Q: What chemical problem does this site pose for a binder?

A: The target, a DUF1311 domain-containing protein from Xenorhabdus szentirmaii, presents helices where leucines and isoleucines lie among lysines and arginines. A binder has to cover greasy surface while accommodating positive charge. All structures here are computed, and every effect on binding is a judgment from a model's assessment of the interface, not a measurement.

Q: The target sequence is: MSNINYEYKGDEKLRKEYIHKLKLAQRAWISFRDKNCDVKAFQIESQSQTYETLINDCKNKMTLARIEEIKELK

The starting nanobody is: EVQLVESGGGLVQAGDSLRLSCTASGRSISNDIVAWFRQAPGKEREFVSVILVSIGIADYADSVRGRFSISADSAKNTVYLQMNSLKPEDTAVYYCAVERQTEDSVGFEEEDYDHWGQGTQVTVSS

Predicted complex (target, then binder):
């Protein structure tokens, strides 16, 4: 978070443009995450507690990895 | 469908801190972009801070950078604004809002937001 602001300190236009592109990328990534996790849980009964646990675990792992990816964008 | 309720405002002295809360109901805001705006008497509503809730990336208006901090607690469906080193010029009604997330919406203008809370008053006396 602070690294992004540091990179574009004093240039409001570039900072806003970066945030906009990140917003669009994150929106697409959330859609991918959800669909990817649906594939992983495909063979599990969709109304079961096992399905919900698998889905939540998949989403959490992907989100933690995504946060690390974002930190490396510079 | 999402409803937003701000709380935590009040009357404080210059130099004090306050924490505002924006609690959402009706649906999760964990994948949303949430912002704080403020409106002082006789002025237009202005951007204060924004957070991409899913990944915790935030930005701030220059007038509050270094003093205010935005954060989210997805489990409580709540976004916070921590306001430190408050000044009389921070006196305003503070609003939280959820961004419409269209391709041309950037997230720094009030026109980019389509769901708003009722606001909470912050008054900073000298």
């Amino acid at each position: 978070m602070s690294n992004i602001n540091y990179e574009y300190k004093g240039d409001e236009k570039l900072r806003k443009e970066y945030i906009h592109k990140l917003k669009l990328a994150q929106r697409a990534w959330i859609s991918f995450r959800d669909k990817n996790c649906d594939v992983k849980a495909f063979q599990i009964e969709s109304q079961s507690q096992t399905y919900e646990t698998l889905i939540n675990d998949c989403k959490n792992k992907m989100t933690l990895a995504r946060i690390e990816e974002i930190k490396e964008l510079k | 469908e999402v409803q937003l309720v701000e709380s935590g405002g009040g009357l404080v002295q210059a130099g004090d801190s306050l924490r505002l809360s924006c609690t959402a109901s009706g649906r999760s805001i964990s994948n949303d972009i949430v912002a704080w705006f403020r409106q002082a008497p006789g002025k237009e509503r202005e951007f204060v801070s924004v957070i991409l809730v899913s990944i915790g990336i935030a930005d701030y208006a220059d007038s509050v950078r270094g003093r205010f901090s935005i954060s989210a607690d997805s489990a409580k469906n709540t976004v916070y604004l921590q306001m430190n080193s408050l000044k009389p010029e921070d006196t305003a009604v503070y609003y939280c809002a959820v961004e419409r997330q269209t391709e041309d919406s950037v997230g720094f203008e009030e026109e980019d937001y389509d769901h708003w809370g009722q606001g909470t008053q912050v008054t900073v006396s000298s």

How are residues identified?

A: Numbering runs sequentially along each chain, not by an antibody scheme. Replacements are always in the nanobody, and the residues they contact are the target's. Each design is built on and compared with the current lead, initially the starting nanobody.

Q: What comes of asparagine 31 to arginine with phenylalanine 108 to isoleucine? Asn31, in CDR1, rests on Ile30 and hydrogen bonds to Arg33, while Phe108, in CDR3, lies against Lys16 and Ile19.

A: Predicted binding is weaker, and the complex has no reliable placement. Arginine may be repelled by the target's Arg33, though the lost aromatic ring could also matter.

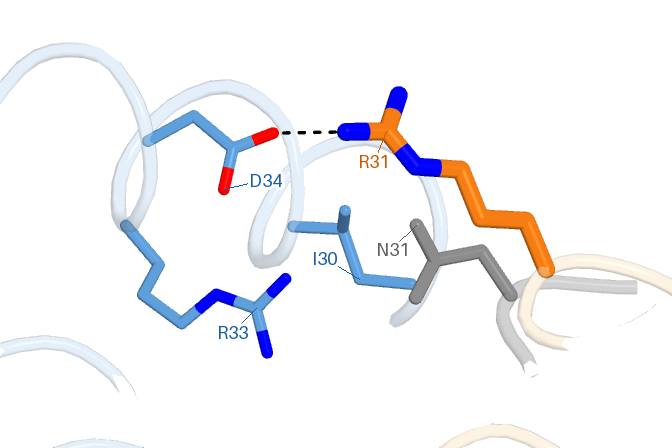
Asparagine 31 to arginine near target Ile30, Arg33 and Asp34, with the old side chain gray, the new one orange and target residues blue. Throughout, dashed lines are the polar contacts of just the one model drawn; the text follows the consensus of the predictions, so the two can differ.

Q: And serine 54 to histidine with isoleucine 55 to glutamate, in CDR2? Ser54 hydrogen bonds to Gln26, and Ile55 nestles among Leu22, Gln26, Ile67 and Ile70.

A: This gives weaker predicted binding, with no trustworthy arrangement to inspect. Putting a charge into a greasy patch is probably costly, and histidine may be too bulky.

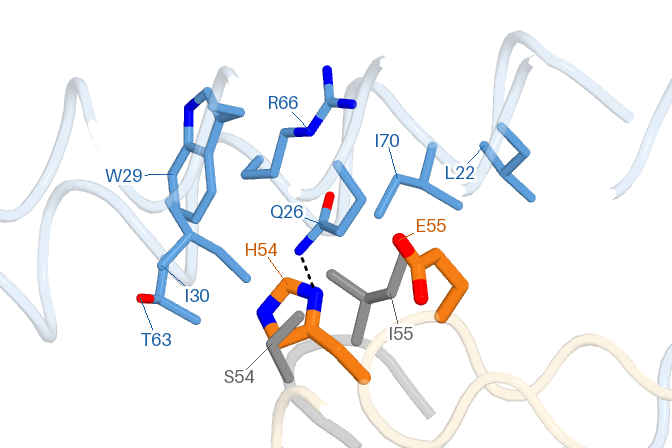
Serine 54 to histidine and isoleucine 55 to glutamate, with target Leu22, Gln26 and Ile70.

Q: What about asparagine 31 to leucine with leucine 52 to proline? Asn31 meets Ile30 and Arg33, and Leu52, in CDR2, touches Leu22.

A: Predicted binding weakens, and the docking is uncertain. Leucine's side chain cannot hydrogen bond to Arg33, and proline could distort CDR2.

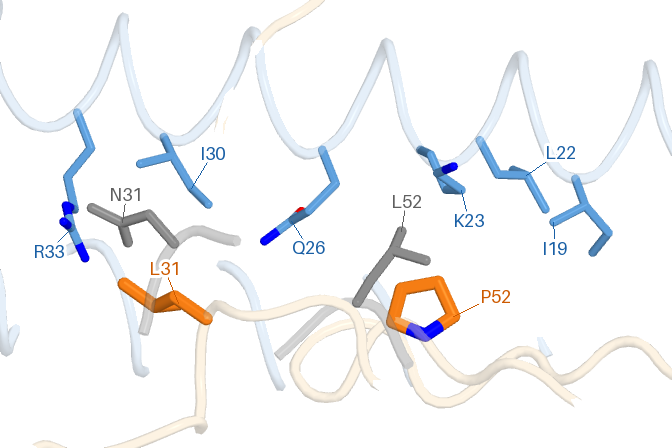
Asparagine 31 to leucine and leucine 52 to proline, with target Leu22, Ile30 and Arg33.

Q: How does serine 54 to alanine fare with isoleucine 57 to arginine? Ser54 bonds to Gln26, while Ile57 covers Leu22 and Ile70.

A: Binding is predicted to be weaker, with no dependable geometry. Losing a hydroxyl and setting a charge against hydrophobic residues are both plausible causes.

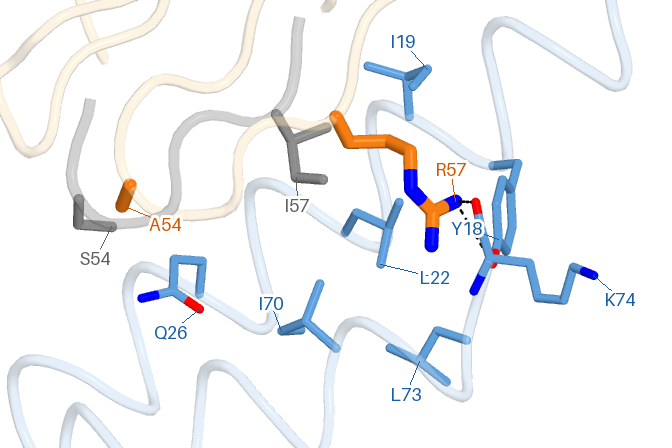
Serine 54 to alanine and isoleucine 57 to arginine, with target Leu22, Gln26 and Ile70.

Q: What of isoleucine 55 to valine with glycine 56 to glutamate? Ile55 touches Leu22, Gln26, Ile67 and Ile70, and Gly56 only grazes Met1.

A: Predicted binding is about the same, so the starting nanobody remains the current lead. Val55 keeps those contacts except Leu22, and Glu56 merely brushes Met1 and Ser2. Valine seems to preserve enough hydrophobic cover.

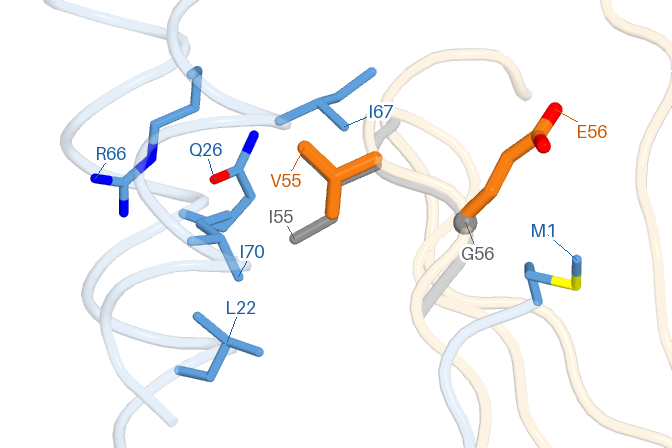
Isoleucine 55 to valine and glycine 56 to glutamate, with target Met1, Leu22, Ile67 and Ile70.

Q: In CDR3, what follows from glutamate 103 to aspartate with phenylalanine 108 to tyrosine? Glu103 bonds to His20 through the backbone, and Phe108 contacts Lys16 and Ile19.

A: Predicted binding is stronger, and this becomes the current lead. Asp103 retains the backbone bond and adds a salt bridge to Arg27, while Tyr108 keeps only Lys16. The nanobody's Ser105 gains a hydrogen bond to Lys23. The shorter acid may line up better with Arg27, but neither replacement is tested alone.

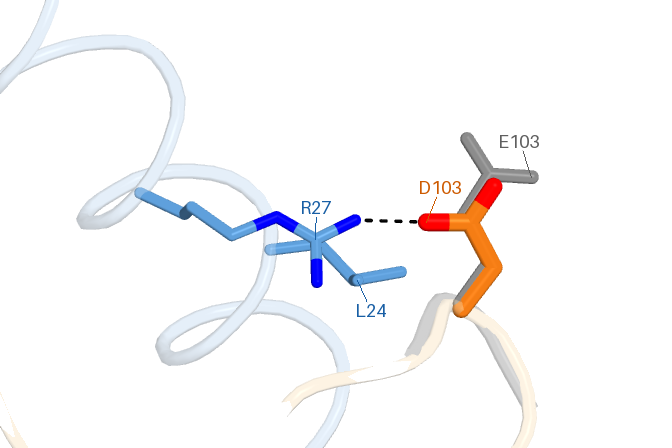
Glutamate 103 to aspartate, with target Leu24 and Arg27.

Q: What about asparagine 31 to aspartate with serine 54 to threonine? Asn31 touches Ile30 and hydrogen bonds to Arg33, and Ser54 bonds to Gln26.

A: The pair yields stronger predicted binding and is carried forward. Asp31 stays on Ile30 and forms a salt bridge with Arg33, despite the target's nearby Asp34. Thr54 only skims its neighbors, without the Gln26 bond. The new charge pair is a plausible source of the gain.

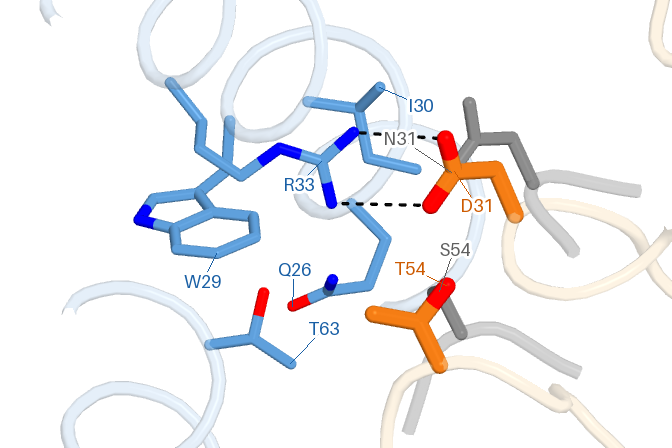
Asparagine 31 to aspartate and serine 54 to threonine, with target Gln26, Ile30 and Arg33.

Q: And threonine 102 to serine with glycine 107 to leucine? Thr102 has a backbone hydrogen bond to Lys23, and Gly107 makes no lasting contact.

A: Binding is predicted to be stronger, making this the current lead. Ser102 keeps the backbone bond, and Leu107 settles against Lys23, although the nanobody's Asp103 and Val106 lose contacts with His20. Lysine has a greasy stem beneath its charged tip, which leucine may usefully cover.

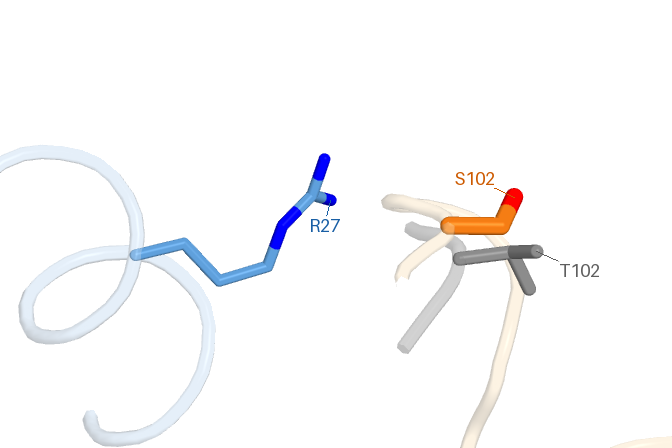
Threonine 102 to serine, with target Arg27.

Q: What happens with leucine 52 to tyrosine and tyrosine 108 to isoleucine? Leu52 rests on Leu22, and Tyr108 on Lys16.

A: Predicted binding is much weaker. Tyr52 reaches Leu22, Lys23 and Gln26, and Ile108 still meets Lys16, but the nanobody's Ile55 loses Leu22 and its Asp59 no longer lies against Arg15. The larger residue at 52 may displace its neighbors, or the ring at 108 may be missed.

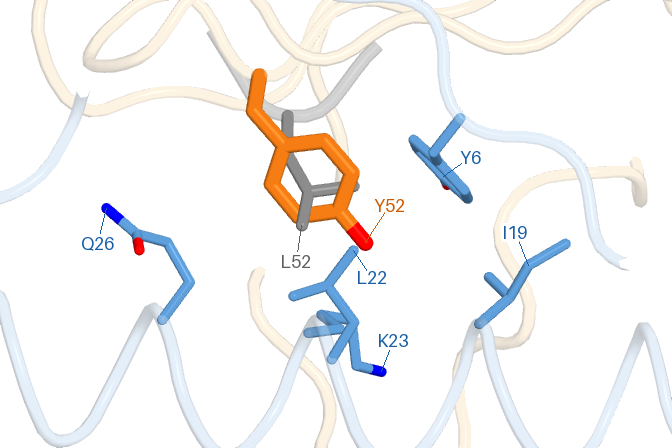
Leucine 52 to tyrosine, with target Leu22, Lys23 and Gln26.

Q: How about threonine 54 to serine with alanine 58 to glycine? Thr54 lightly touches Gln26 and nearby residues, while Ala58 has no consistent partner.

A: Predicted binding is essentially unchanged, and the current lead stays. Ser54 regains the Gln26 hydrogen bond, and Gly58 grazes Ile19. Either small hydroxyl residue seems acceptable at 54, hinting that Asp31 drives the earlier gain.

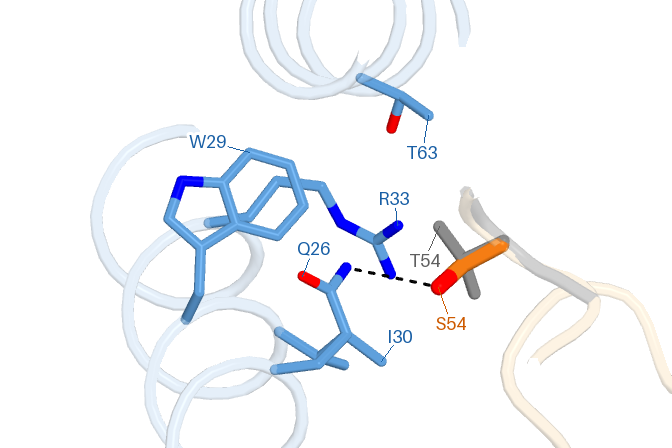
Threonine 54 to serine, with target Gln26, Trp29 and Thr63.

Q: And threonine 54 to isoleucine with tyrosine 108 to proline? Thr54 sits loosely near Gln26 and Thr63, and Tyr108 leans on Lys16.

A: Predicted binding becomes far weaker, and the nanobody shifts position. Ile54 presses on Thr63, Pro108 has no stable contact, and the nanobody's Ile55 loses Ile67. Added bulk at 54 and the lost ring at 108 could both contribute.

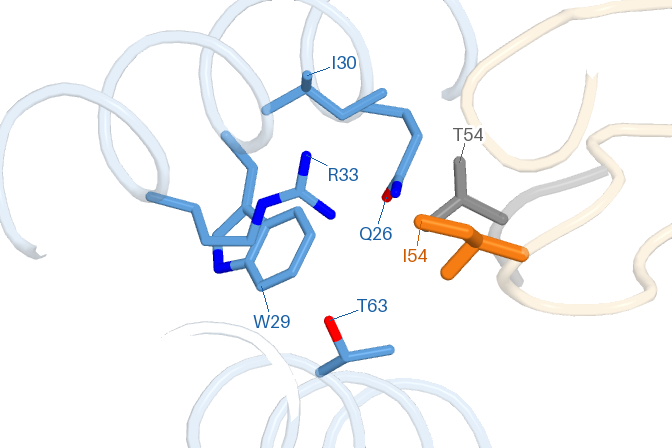
Threonine 54 to isoleucine, with target Gln26, Trp29 and Thr63.

Q: What of aspartate 31 to glutamine with serine 102 to tryptophan? Asp31 touches Ile30 and pairs with Arg33, while Ser102 bonds to Lys23 through the backbone.

A: The result is much weaker predicted binding. Gln31 keeps Ile30 but offers Arg33 only a neutral hydrogen bond. Trp102 makes backbone bonds to Lys23 and Arg27, while the nanobody's Gln101 loses its own to Arg27. The missing charge may matter, as may tryptophan's bulk.

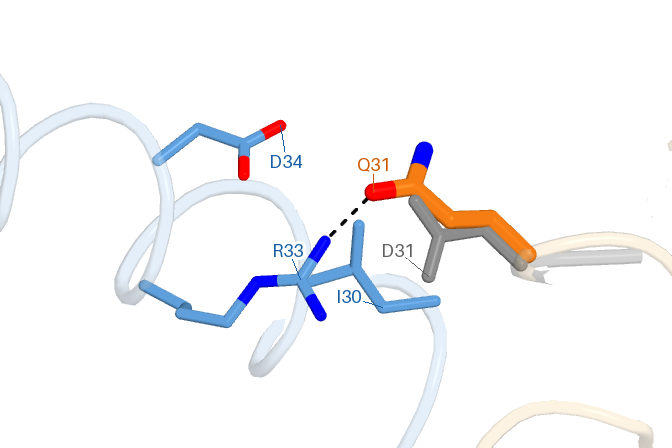
Aspartate 31 to glutamine, with target Ile30, Arg33 and Asp34.

Q: What comes of glutamate 99 to proline with leucine 107 to glycine? Glu99, in CDR3, forms a salt bridge with Lys23, and Leu107 lies against that same lysine.

A: Predicted binding is far weaker. Pro99 makes no regular contact, and Gly107 hardly reaches Lys23. The nanobody's Asp103 picks up a salt bridge to that lysine, apparently too little to compensate. Proline may also reshape the loop.

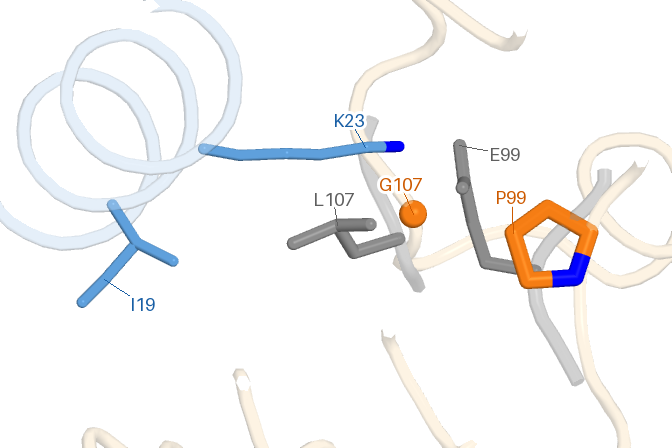
Glutamate 99 to proline and leucine 107 to glycine, with target Ile19 and Lys23.

Q: How does threonine 54 to tyrosine fare with aspartate 103 to glutamate? Thr54 skims the surface around Gln26, while Asp103 touches Leu24 and pairs with Arg27.

A: Binding is predicted to be much weaker. Tyr54 meets Thr63, and the nanobody's Ile55 loses Ile67, as it does beside Ile54, which suggests crowding. Glu103 keeps Leu24 but not the salt bridge, so the acid's length may matter too.

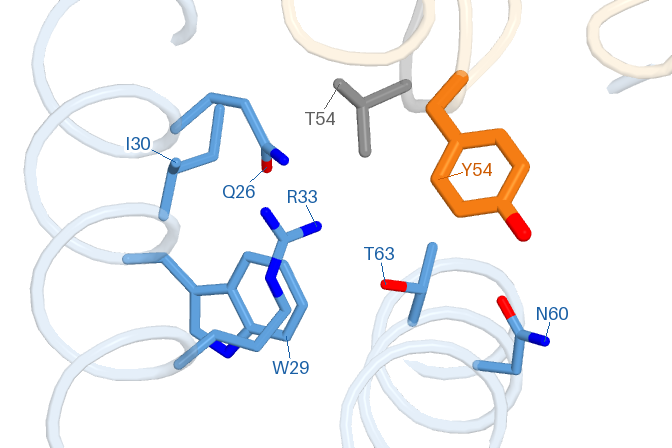
Threonine 54 to tyrosine, with target Gln26, Trp29 and Thr63.

Q: And aspartate 31 to proline with serine 105 to alanine? Asp31 engages Ile30 and Arg33, and Ser105 has a backbone bond to Lys23.

A: Predicted binding turns far weaker. Pro31 holds neither partner, whereas Ala105 preserves the backbone bond. That points toward position 31, though the replacements are not separated.

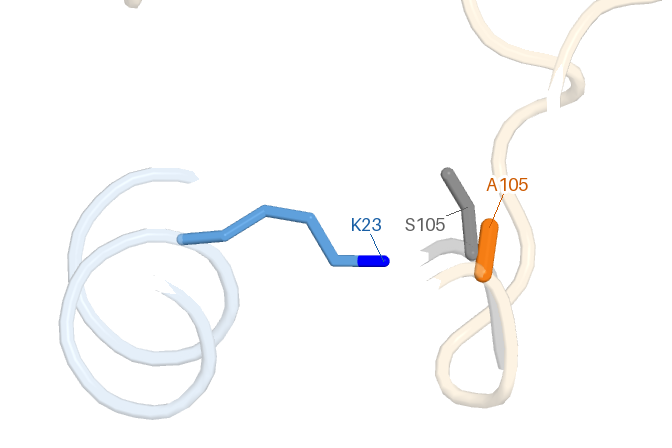
Serine 105 to alanine, with target Lys23.

Q: What about aspartate 59 to proline with tyrosine 108 to alanine? Asp59, in CDR2, touches Ile19 and forms a salt bridge with Arg15, while Tyr108 contacts Lys16.

A: Predicted binding is weaker, and the nanobody sits differently. Pro59 keeps only Ile19, Ala108 loses Lys16, and the nanobody's Ile55 and Ile57 leave Leu22. Releasing Arg15 and Lys16 together probably loosens this end of the interface.

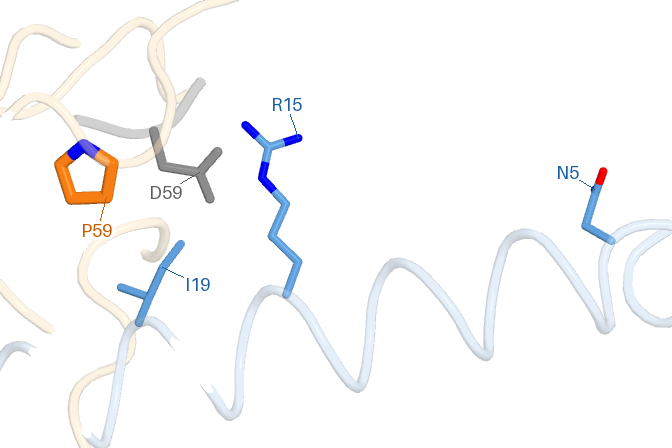
Aspartate 59 to proline, with target Asn5, Arg15 and Ile19.

Q: What follows from aspartate 31 to valine with leucine 107 to glutamate? Asp31 meets Ile30 and Arg33, and Leu107 covers Lys23.

A: This design has weaker predicted binding. Glu107 touches Ile19, hydrogen bonds to His20 and forms a salt bridge with Lys23, but Val31 retains only Ile30. Losing Arg33 may outweigh those gains, or the new polar contacts may not repay the cost of shedding water.

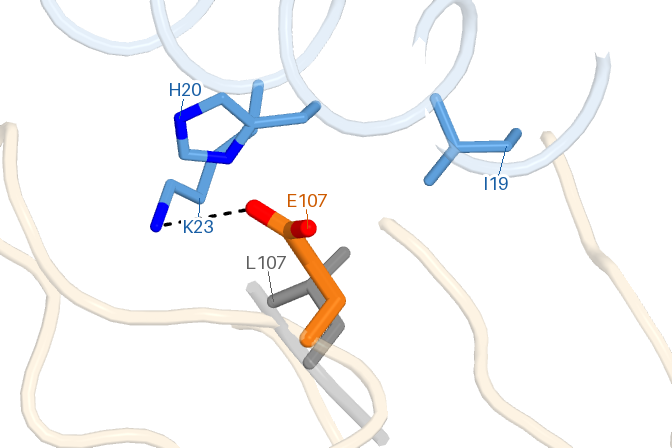
Leucine 107 to glutamate, with target Ile19, His20 and Lys23.

Q: And isoleucine 55 to proline with serine 102 to asparagine? Ile55 sits among Leu22, Gln26, Ile67 and Ile70, and Ser102 has its backbone bond to Lys23.

A: Predicted binding weakens. Asn102 keeps that bond, and Pro55 loses only Leu22. Valine loses the same contact without an evident penalty, so the contacts do not explain this result. Proline's constrained backbone might.

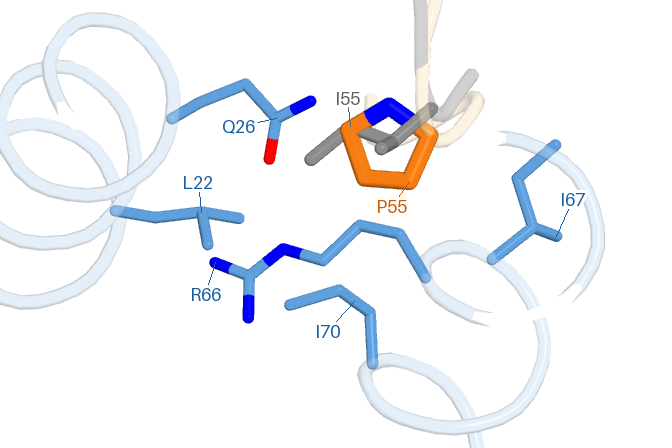
Isoleucine 55 to proline, with target Leu22, Gln26, Ile67 and Ile70.

Q: What of serine 105 to asparagine with tyrosine 108 to leucine? Ser105 bonds to Lys23 through the backbone, and Tyr108 rests on Lys16.

A: Predicted binding is much weaker. Asn105 makes backbone bonds to His20 and Lys23, and Leu108 still touches Lys16, though the nanobody's Gln101 loses its Arg27 bond. The contacts hardly account for so large a drop, but a flat ring may suit position 108 better.

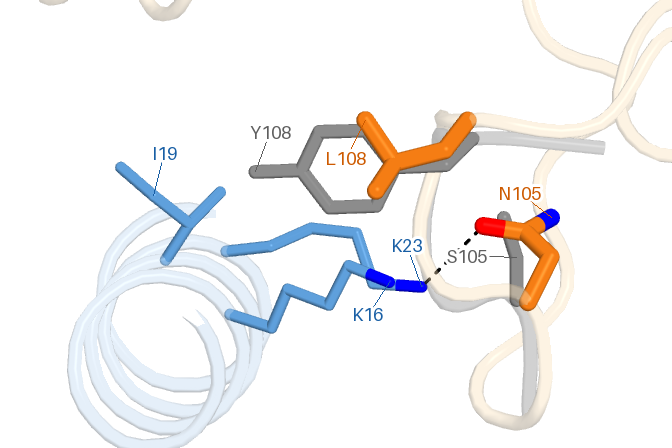
Serine 105 to asparagine and tyrosine 108 to leucine, with target Lys16, Ile19 and Lys23.

Q: Which design is best overall?

A: It is the one that combines Asp31, Thr54, Ser102, Asp103, Leu107 and Tyr108. Its predicted binding is far stronger than the starting nanobody's, with moderate confidence in the modelled interface.

Its sequence is: EVQLVESGGGLVQAGDSLRLSCTASGRSISDDIVAWFRQAPGKEREFVSVILVTIGIADYADSVRGRFSISADSAKNTVYLQMNSLKPEDTAVYYCAVERQSDDSVLYEEEDYDHWGQGTQVTVSS

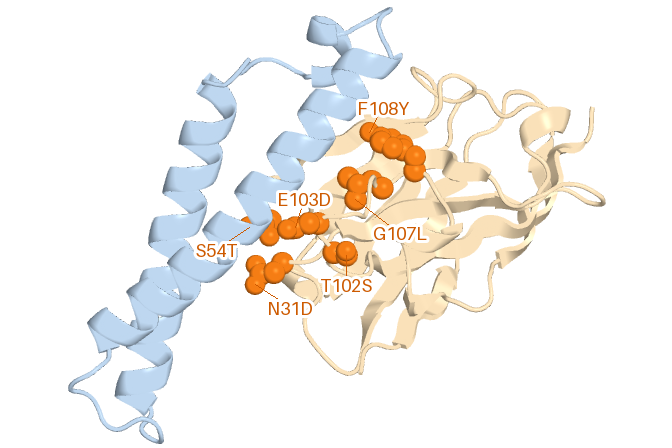
The whole final complex, with the target pale blue, the nanobody pale orange and side chains that differ from the start as orange spheres.

Q: What does this target want from a binder?

A: The predictions favor acids facing its positive charges: the nanobody's Asp31 at Arg33, Asp59 at Arg15, Glu99 at Lys23 and Asp103 at Arg27. They favor aliphatic side chains at nanobody positions 52, 55 and 57 over the target's Leu22, Ile67 and Ile70, and a small hydroxyl residue at 54. In CDR3, they favor leucine at 107 against Lys23, an aromatic ring at 108 against Lys16, and backbone bonds from 101, 102 and 105 to Arg27 and Lys23.

They disfavor charges on the hydrophobic patch, bulk at 52 or 54, prolines at contact positions and losing the acid at 31. Because the replacements come in pairs, each preference remains an inference.